Designing a minibinder against an Fe2OG dioxygenase domain-containing protein

The starting design was a 74-residue minibinder, modeled with three strands lying against an Fe2OG dioxygenase domain-containing protein from Gammaproteobacteria. All structures and effects on binding described here were computed, and none was tested experimentally.

Target sequence: MTTQVENRWHFGVPIFEAQLPGLLEKRELLRDRLLALQAEEEGVARSNQRGWHSRDDLHKSSDPLLQWLTEQIYQLGVQLIRHAEGGGTESPVFLSSLWANINDFGAWNAPHAHLPCEWSGCIYVDVEESPSEESNGIHPGDIMFFDPVPVGAPYRKSSTVSYTPRNGTLYLFPGYLMHMVAPHYEEKPRISMAFNFRLGDVLTSVAR

Starting binder: MKLKLEVFEVFDDYYVAIVFLVDDKGREYIIKATTVEMSPEEAEKLNNYEEKVEDEEELEKALEFLEKRLNVRF

In silico complex, binder last:
């Protein structure tokens, strides 16, 4: 008999990964719509380095494609947030922002977080799924997340994780979590969308 | 090719440090990234640090220098 080992985990940082229903089927239509939006608007400056960032209220658009997309993001996001809550209490969920990033050749997104939002996420509309290899497993166009506990950095080999996204994928993660997008070097633009969720008070849920 | 360091403020004395390897065409590849504690003055001095590296030995030495300056392990 070996010694039984039981571990308990606390203060974990969830990063959800899922397929957004319908995104792959509508991907080319969405790509074309976002490229048209880029041609119509100058965009805004945020974490984007040499890339284009749309206005952040695309979830309020009257465009039927964006309305459909907003509903899919909302429904999946609520499902994942409920999973993270573990049942018992259902916070009111508000999709507070939705925007697009179009990263042309050599563009990237600098490290940032989305305070004060409780949850943030992104979807991948058109990305290179087989990028060239780089040192230490970081590929062009990867999304990278940083350990939110920096005091431990001198005692670890790495304080980051890197994900190579696939088209149709949604990630959802805490709004406090620092992240970035590595530069990519494809002639085809890297197209993603990002969003934030705010949670409301749960006082009405306590009465249940 | 050259090695380049950029630092980004998270809060107070905590930064994200990104080490790029820049090829002869100017393409920037991330080879290390970490969080690090440093003063704003130190962050200003280290941001955009560059060093030309011509082989793996020079790269390893440059990385060791940065590990000591940043008090991290890559």
């Amino acid at each position: 008999m070996t010694t039984q080992v039981e571990n308990r985990w606390h203060f974990g940082v969830p990063i959800f990964e899922a397929q957004l229903p319908g995104l792959l089927e509508k991907r080319e239509l969405l790509r074309d719509r976002l490229l048209a939006l880029q041609a119509e608007e100058e965009g805004v400056a945020r974490s984007n380095q040499r890339g284009w960032h749309s206005r952040d209220d695309l979830h309020k658009s009257s465009d039927p494609l964006l309305q459909w997309l907003t509903e899919q993001i909302y429904q999946l996001g609520v499902q994942l947030i409920r999973h993270a809550e573990g049942g018992g209490t259902e916070s009111p969920v508000f999709l507070s922002s939705l925007w697009a990033n179009i990263n042309d050749f050599g563009a990237w997104n600098a490290p940032h977080a989305h305070l004060p939002c409780e949850w943030s996420g992104c979807i991948y509309v058109d990305v290179e799924e087989s990028p060239s290899e780089e040192s230490n497993g970081i590929h062009p166009g990867d999304i990278m997340f940083f350990d939110p506990v920096p005091v431990g950095a001198p005692y670890r080999k790495s304080s980051t994780v890197s994900y190579t996204p696939r088209n149709g994928t949604l990630y959802l993660f805490p709004g406090y979590l620092m992240h970035m997008v590595a530069p990519h070097y494809e002639e085809k633009p890297r197209i993603s969308m990002a969003f934030n969720f705010r949670l409301g008070d749960v006082l009405t849920s306590v009465a249940r | 090719m050259k090695l380049k360091l950029e630092v980004f403020e998270v809060f107070d004395d905590y930064y994200v440090a990104i080490v790029f390897l820049v090829d002869d065409k100017g393409r920037e590849y991330i080879i290390k990234a970490t969080t690090v504690e440093m003063s704003p003055e130190e962050a200003e001095k280290l941001n955009n640090y560059e060093e030309k590296v011509e082989d793996e030995e020079e790269l390893e030495k440059a990385l060791e220098f940065l590990e000591k300056r940043l008090n991290v392990r890559f």

On the binder's first two strands, Phe8, Val16, Ile18 and Phe20 covered a nonpolar target surface around Trp108, Pro111 and Phe146. The third strand made backbone hydrogen bonds to the target's Tyr185, Asn136 and Ser159, and set its own Ile30 against the target's Met144 and Met180. Each round began from the best design so far, the incumbent.

Round 1 made the binder changes Val16→Ala/Thr35→Leu. Val16 touched target Pro111 and Phe146, while Thr35, on the third strand, touched Phe146 and Pro150. The variant was a better predicted binder and became the incumbent. Ala16 kept valine's partners. Leu35 lay against target Phe146 and Met178, without the earlier backbone bond to Ser159, and binder Ile18 and Arg73 gained contacts. Added nonpolar packing may have helped, though neither change was isolated.

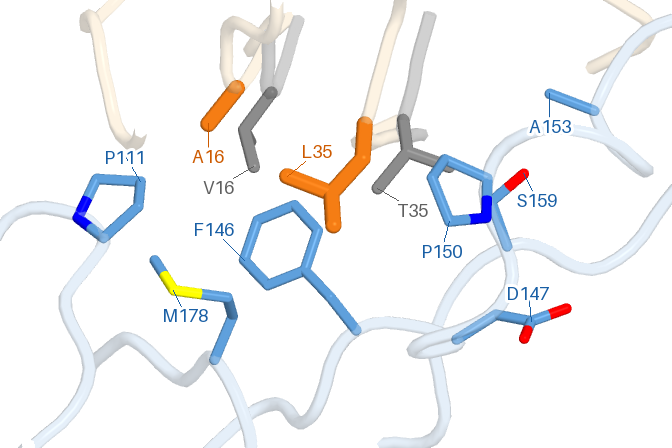
Val16→Ala/Thr35→Leu, with old side chains gray, new ones orange, and target residues including Pro111, Phe146 and Met178 blue. Each close-up shows one of several predicted models, with close polar atoms joined by dashes; the discussion ignores those that don't recur across predictions.

Round 2 tried Phe8→Ser/Ala33→Met/Phe74→Gln. Phe8 covered target Trp108, Ala110 and Pro111, third-strand Ala33 faced Phe146, and the terminal Phe74 grazed Lys157. The set was predicted to be severely damaging. No reliable pose emerged, so lost aromatic packing at position 8 and crowding at 33 were only possible explanations.

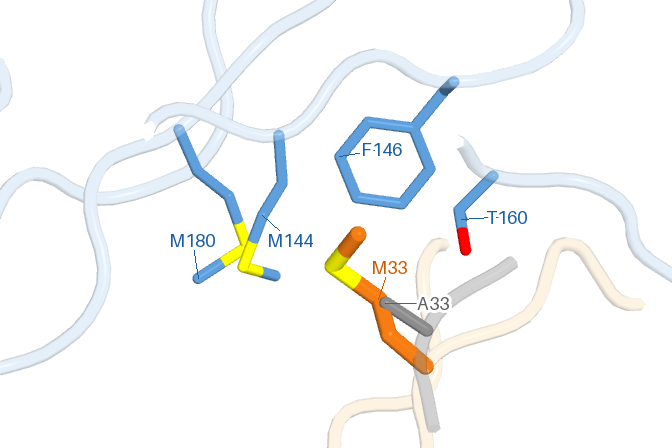
Ala33→Met beside target Met144, Phe146, Thr160 and Met180.

Round 3 introduced Ala16→Ile/Glu28→Lys/Leu35→Phe. Ala16 and Leu35 both met target Phe146, and Glu28, on the third strand, formed a salt bridge with target Arg50. This variant underperformed in silico. Ile16 additionally reached target Met178 and Phe35 reached Pro150, but the salt bridge disappeared and binder Ile18 left Phe146. Either the charge reversal or the extra bulk could have been responsible.

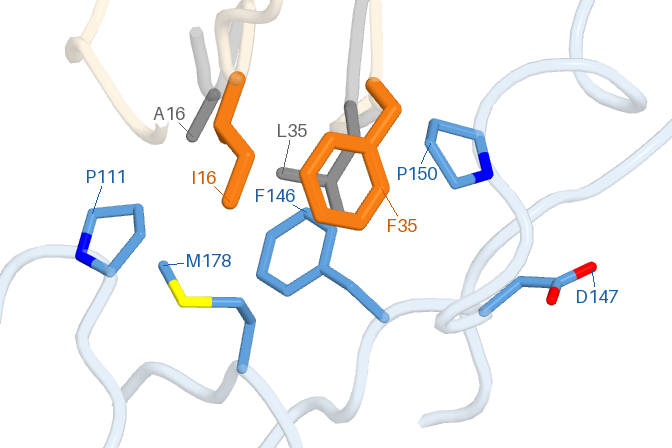
Ala16→Ile/Leu35→Phe near target Pro111, Phe146, Pro150 and Met178.

Round 4 paired Ile18→Lys/Arg27→Glu. Ile18 sat among target Pro111, Phe146 and Met180, and third-strand Arg27 rested on Tyr185. The pair was expected to reduce affinity sharply, and the binder could not be placed with confidence. Burying a lysine's charge among nonpolar side chains was a plausible cost, although the change at 27 may also have contributed.

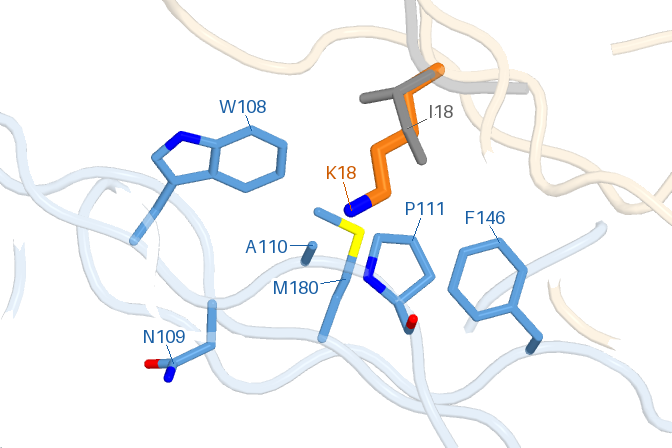
Ile18→Lys, laid onto the earlier design's pose, with target Trp108, Pro111, Phe146 and Met180.

In round 5 the changes were Phe20→Ile/Glu28→Phe, replacing a ring that lay on target Trp108 and the partner of target Arg50. The result was a poorer predicted binder. Phe28 found target Trp108 and Pro183, but the salt bridge was gone and Ile20 made no consistent contact. The new ring apparently did not make up for these losses.

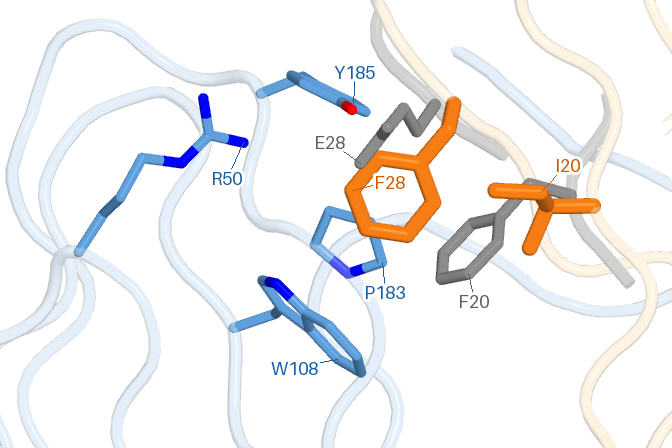
Phe20→Ile/Glu28→Phe with target Arg50, Trp108, Pro183 and Tyr185.

Round 6 tested Ile31→His/Phe74→Glu. Ile31, on the third strand, bonded through its backbone to target Asn136, while Phe74 only brushed Lys157. Predicted binding was about the same, and the incumbent stayed. His31 kept the backbone bond and added a hydrogen bond to target Ser135, while Glu74 had no regular partner. A new polar bond may gain little when it replaces bonds to water.

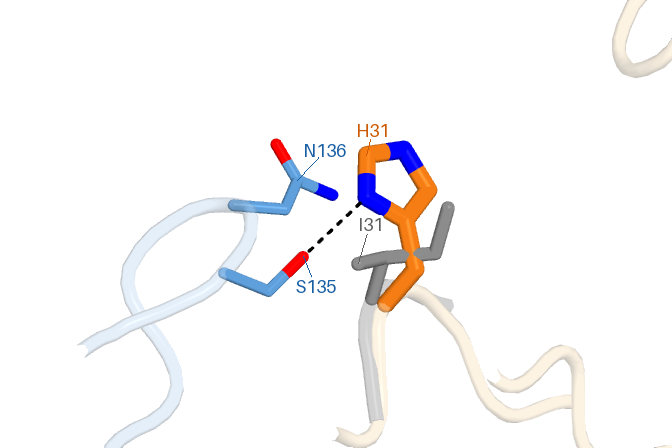
Ile31→His beside target Ser135 and Asn136.

Round 7 brought Phe8→Thr/Phe20→Ile/Tyr29→Glu. Both phenylalanines touched target Trp108, and third-strand Tyr29 lay against Pro140 and Tyr185. The variant was predicted to bind far more weakly. Thr8 scarcely reached target Pro111, Ile20 lost steady contact, and Glu29 exchanged the ring's packing for a hydrogen bond to Ser135. Removing so much aromatic surface probably outweighed the contacts that binder Glu6 and Ile18 gained with Trp108.

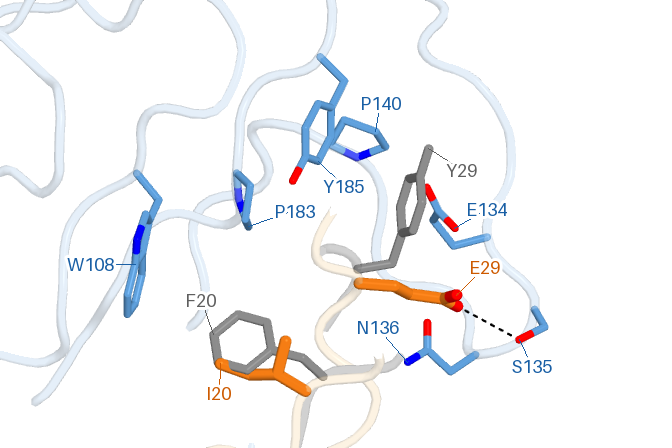
Phe20→Ile/Tyr29→Glu near target Trp108, Ser135, Pro140 and Tyr185.

Round 8 made the single change Arg73→Tyr. This loop arginine lay along target Pro154, Tyr155 and Arg156, with a backbone bond to Ala153. The change was predicted to be tolerated, without a gain, and was not kept. Tyr73 touched target Lys157 instead, suggesting that this loop could trade partners at little cost.

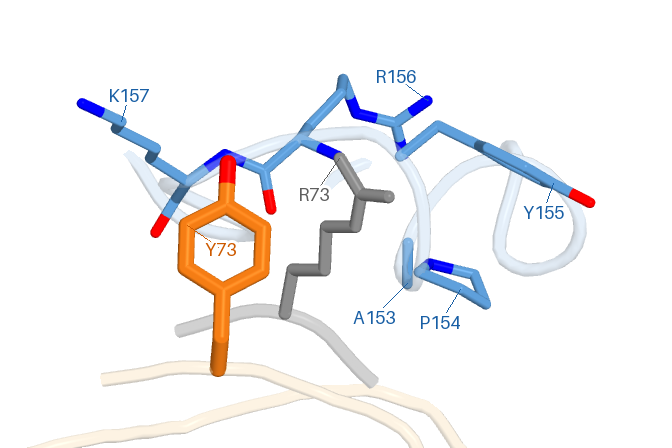
Arg73→Tyr alongside target Ala153 through Lys157.

Round 9 combined Glu6→Gln/Ala16→Leu/Arg27→Lys. Glu6, on the first strand, skimmed target Trp108, Ala16 met Pro111 and Phe146, and Arg27 met Tyr185. The combination underperformed badly in silico and gave no dependable pose. Leucine might have crowded position 16, but there were no contacts to confirm this.

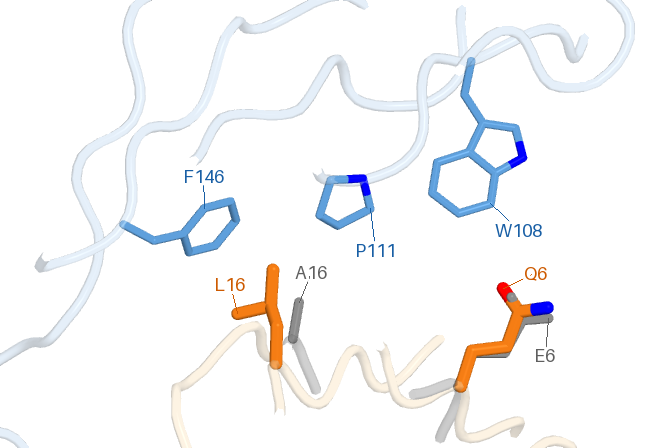
Glu6→Gln/Ala16→Leu with target Trp108, Pro111 and Phe146.

Round 10 tried Ile30→Tyr/Ala33→Arg. Ile30 nestled among target Met144, Met180, Ala182 and Pro183, and Ala33 touched Phe146. A large reduction in affinity was expected, and the binder's placement was uncertain. Both replacements were bigger and more polar, which likely suited this nonpolar surface poorly.

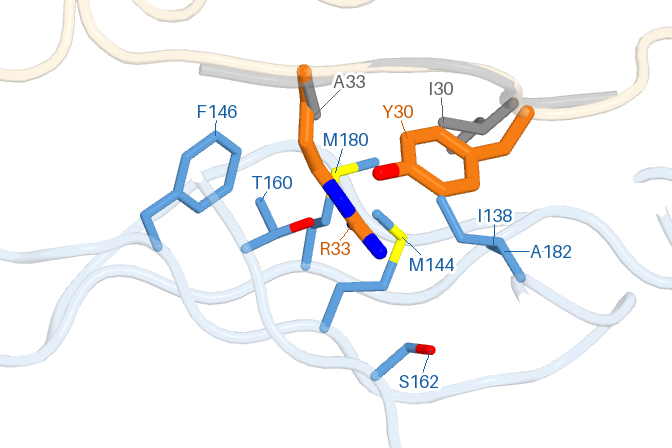
Ile30→Tyr/Ala33→Arg, laid onto the earlier design's pose, near target Met144, Phe146, Met180 and Ala182.

Round 11 placed Ile30→Pro at that same site by target Met144 and Met180. It outperformed the incumbent in silico and was carried forward. Pro30 retained isoleucine's partners. Binder Phe11, Ile18 and Ile31 gained contacts with target Met178, Trp108 and Ser135, respectively, while others lapsed, including the salt bridge to Arg50. Proline may have held the backbone in a favorable shape while still offering a compact nonpolar surface.

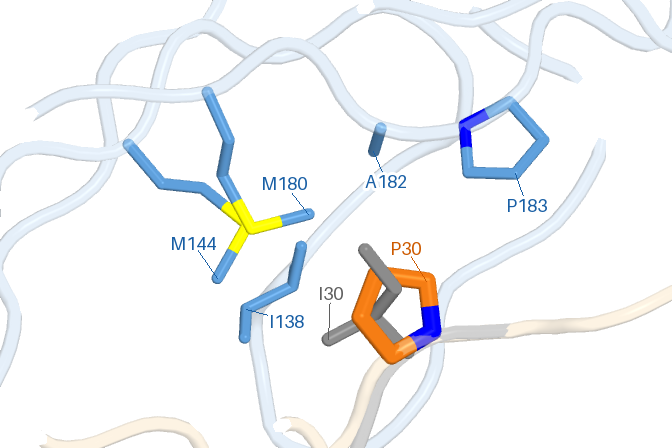
Ile30→Pro among target Ile138, Met144, Met180, Ala182 and Pro183.

Round 12 introduced Glu6→Met/Val10→Ala/Thr34→Ala. On the first strand, Glu6 grazed target Trp108 and Val10 touched Met178; on the third, Thr34 hydrogen-bonded to Ser159. Predicted to bind more tightly, this variant became the incumbent. Met6 now packed against Trp108, Ala10 still reached Met178, and Ala34 lost the hydrogen bond. Methionine's flexible nonpolar chain plausibly suited the tryptophan ring better than glutamate had, but its share of the gain was unknown.

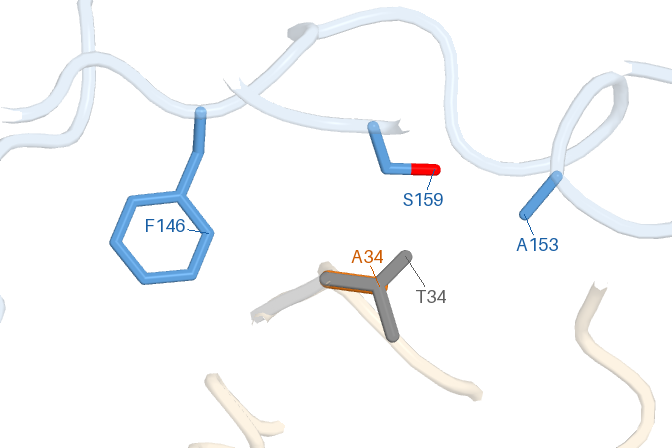
Thr34→Ala near target Phe146, Ala153 and Ser159.

Round 13 tested Phe8→Trp/Ala16→Tyr/Tyr29→Leu. Phe8 and Ala16 shared target Pro111, while Tyr29 now hydrogen-bonded to target Glu133 and touched Ser135 and Tyr185. Together the changes were predicted to be damaging. Trp8 extended to target Gln49 and Tyr16 to Met178, while Leu29 left Glu133 and Tyr185 for the loop around Ile138. Binder Ala10 lost Met178 and Leu35 lost Phe146, so the larger rings may have disturbed neighboring packing.

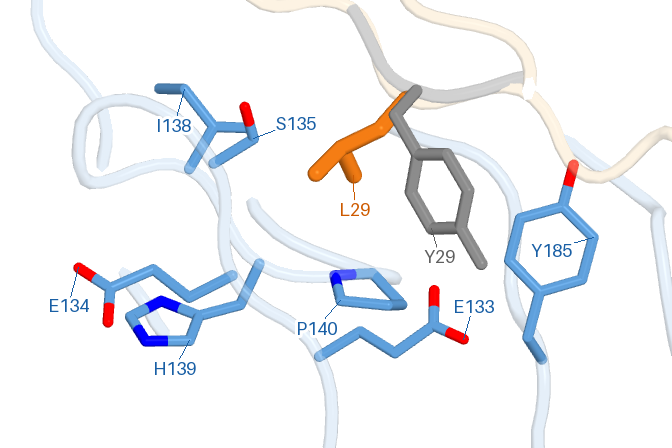
Tyr29→Leu with target Glu133, Ser135, Ile138, Pro140 and Tyr185.

In round 14, Ala10→Asp/Leu35→His altered residues that both touched target Met178, with Leu35 also on Phe146. The pair was expected to reduce affinity. Asp10 stayed against Met178, while His35 touched target Phe146 and Pro150. Charged or polar groups probably gave up water here without finding bonding partners in return.

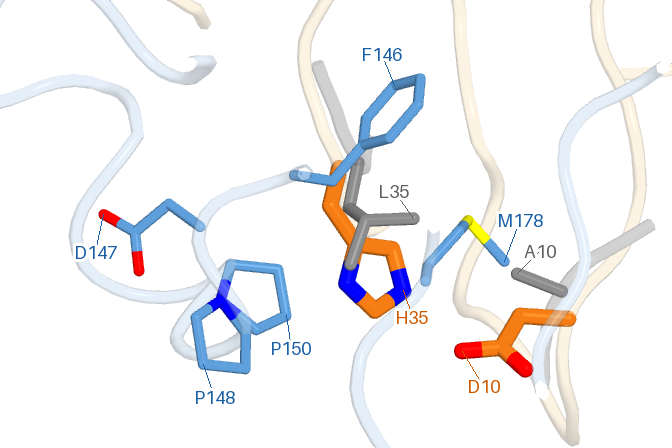
Ala10→Asp/Leu35→His near target Phe146, Pro150 and Met178.

Round 15 made Tyr14→Phe/Ala33→Glu/Asn71→Leu. Second-strand Tyr14 touched target Pro150, Ala33 touched Phe146, and loop residue Asn71 touched Pro154. This was a much poorer predicted binder. Phe14 kept its partner, but Leu71 did not. Glu33 hydrogen-bonded to target Thr160 while lying against Met144 and Phe146, and burying its charge there may have cost more than the bond returned.

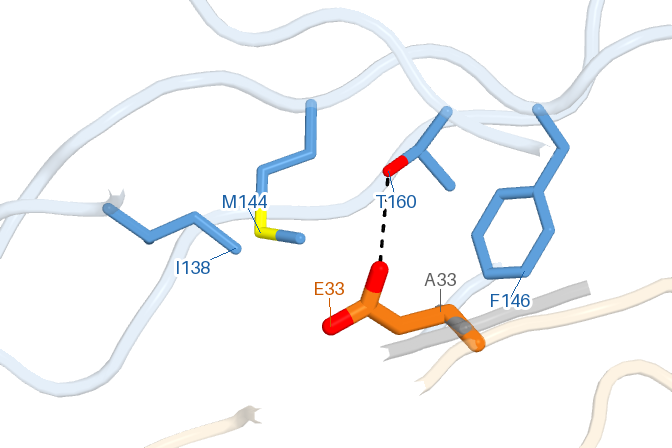
Ala33→Glu beside target Ile138, Met144, Phe146 and Thr160.

Round 16 combined Ala10→Val/Ala16→Leu/Glu28→Lys. Ala10 met target Met178, Ala16 met Pro111 and Phe146, and Glu28 held a backbone bond to Tyr185. The variant was predicted to bind much more weakly. Those contacts survived, but Lys28 brought positive charge close to target Arg50, and binder Ile18 came away from Trp108 and Met180. Repulsion and crowding at position 16 were both plausible causes.

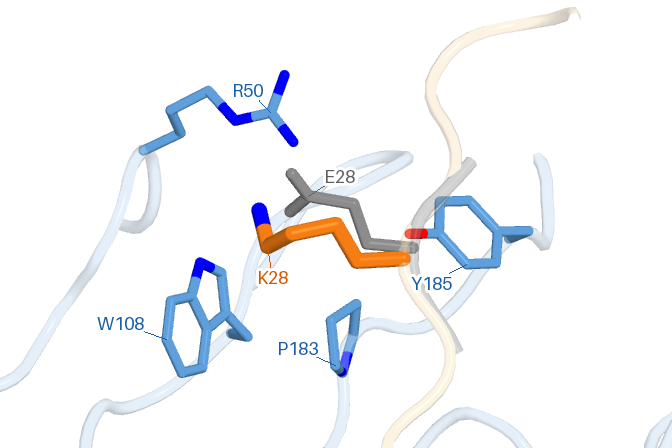
Glu28→Lys with target Arg50, Trp108, Pro183 and Tyr185.

Round 17 tried Ile18→Val, where isoleucine touched target Trp108, Pro111 and Met180. The variant performed about equally in silico and was not adopted. Val18 lost only Trp108, perhaps cheaply because binder Met6, Phe8 and Phe20 already covered that ring.

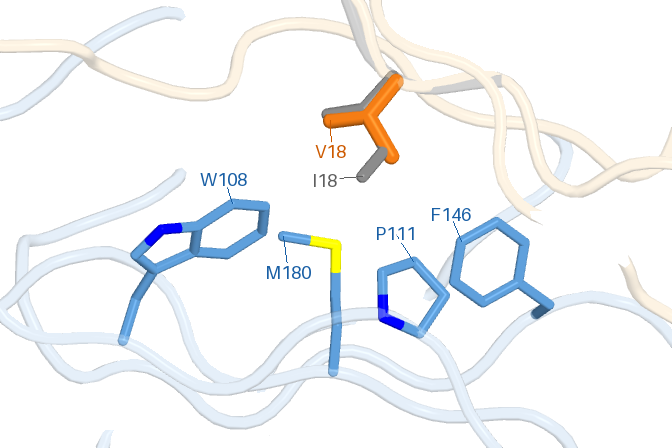
Ile18→Val among target Trp108, Pro111, Phe146 and Met180.

Round 18 made Lys32→Gly at a third-strand residue in only glancing contact with target Asn136. Expected affinity was essentially unchanged, and the incumbent was retained. Gly32 just brushed target Ile138, suggesting that the lysine side chain had added little to the interface.

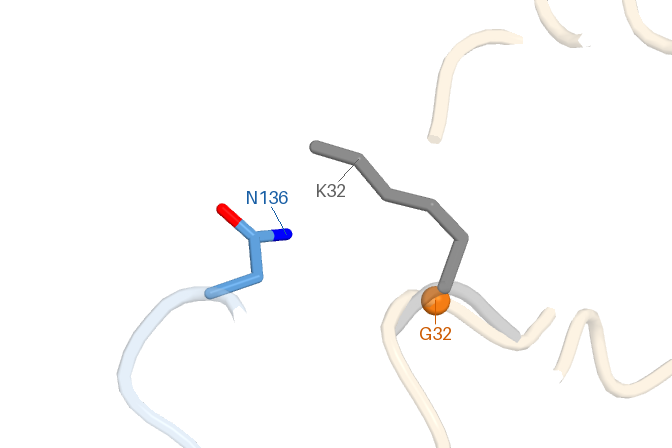
Lys32→Gly beside target Asn136.

The best design overall came from round 12 and carried Glu6→Met/Val10→Ala/Val16→Ala/Ile30→Pro/Thr34→Ala/Thr35→Leu. It was a far better predicted binder than the start, with a confidently modeled interface.

Final binder: MKLKLMVFEAFDDYYAAIVFLVDDKGREYPIKAALVEMSPEEAEKLNNYEEKVEDEEELEKALEFLEKRLNVRF

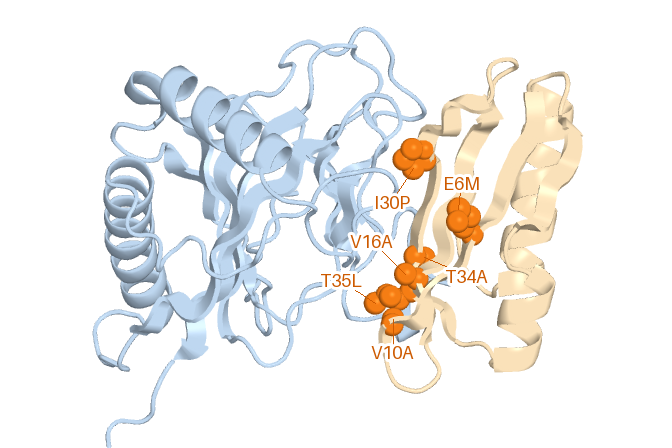
The final complex, with the target pale blue, the binder pale orange, and side chains that differ from the start as orange spheres.

For this target, the predictions favored a closely fitted nonpolar face. Binder Phe8 and Phe20, joined by Met6 and by isoleucine or valine at 18, covered the target's Trp108 and Pro111 region. Alanines at 16 and 33 and leucine at 35 met target Phe146. Proline at 30, against target Met144 and Met180, was the only change predicted to help when made alone; most other preferences were inferred from combined changes. Alongside this core, binder Arg27 and Tyr29 lay on target Tyr185, and positions 28 and 31 supplied backbone hydrogen bonds. Binder positions 31, 32, 73 and 74 tolerated the replacements tried.

The predictions disfavored variants that removed the aromatic rings at binder positions 8, 20 or 29, put bulky residues at 16 or 33, or set lysine at 28 near target Arg50. They also argued against charged or polar side chains at 10, 18, 30, 33 and 35, where the target offered mainly nonpolar partners.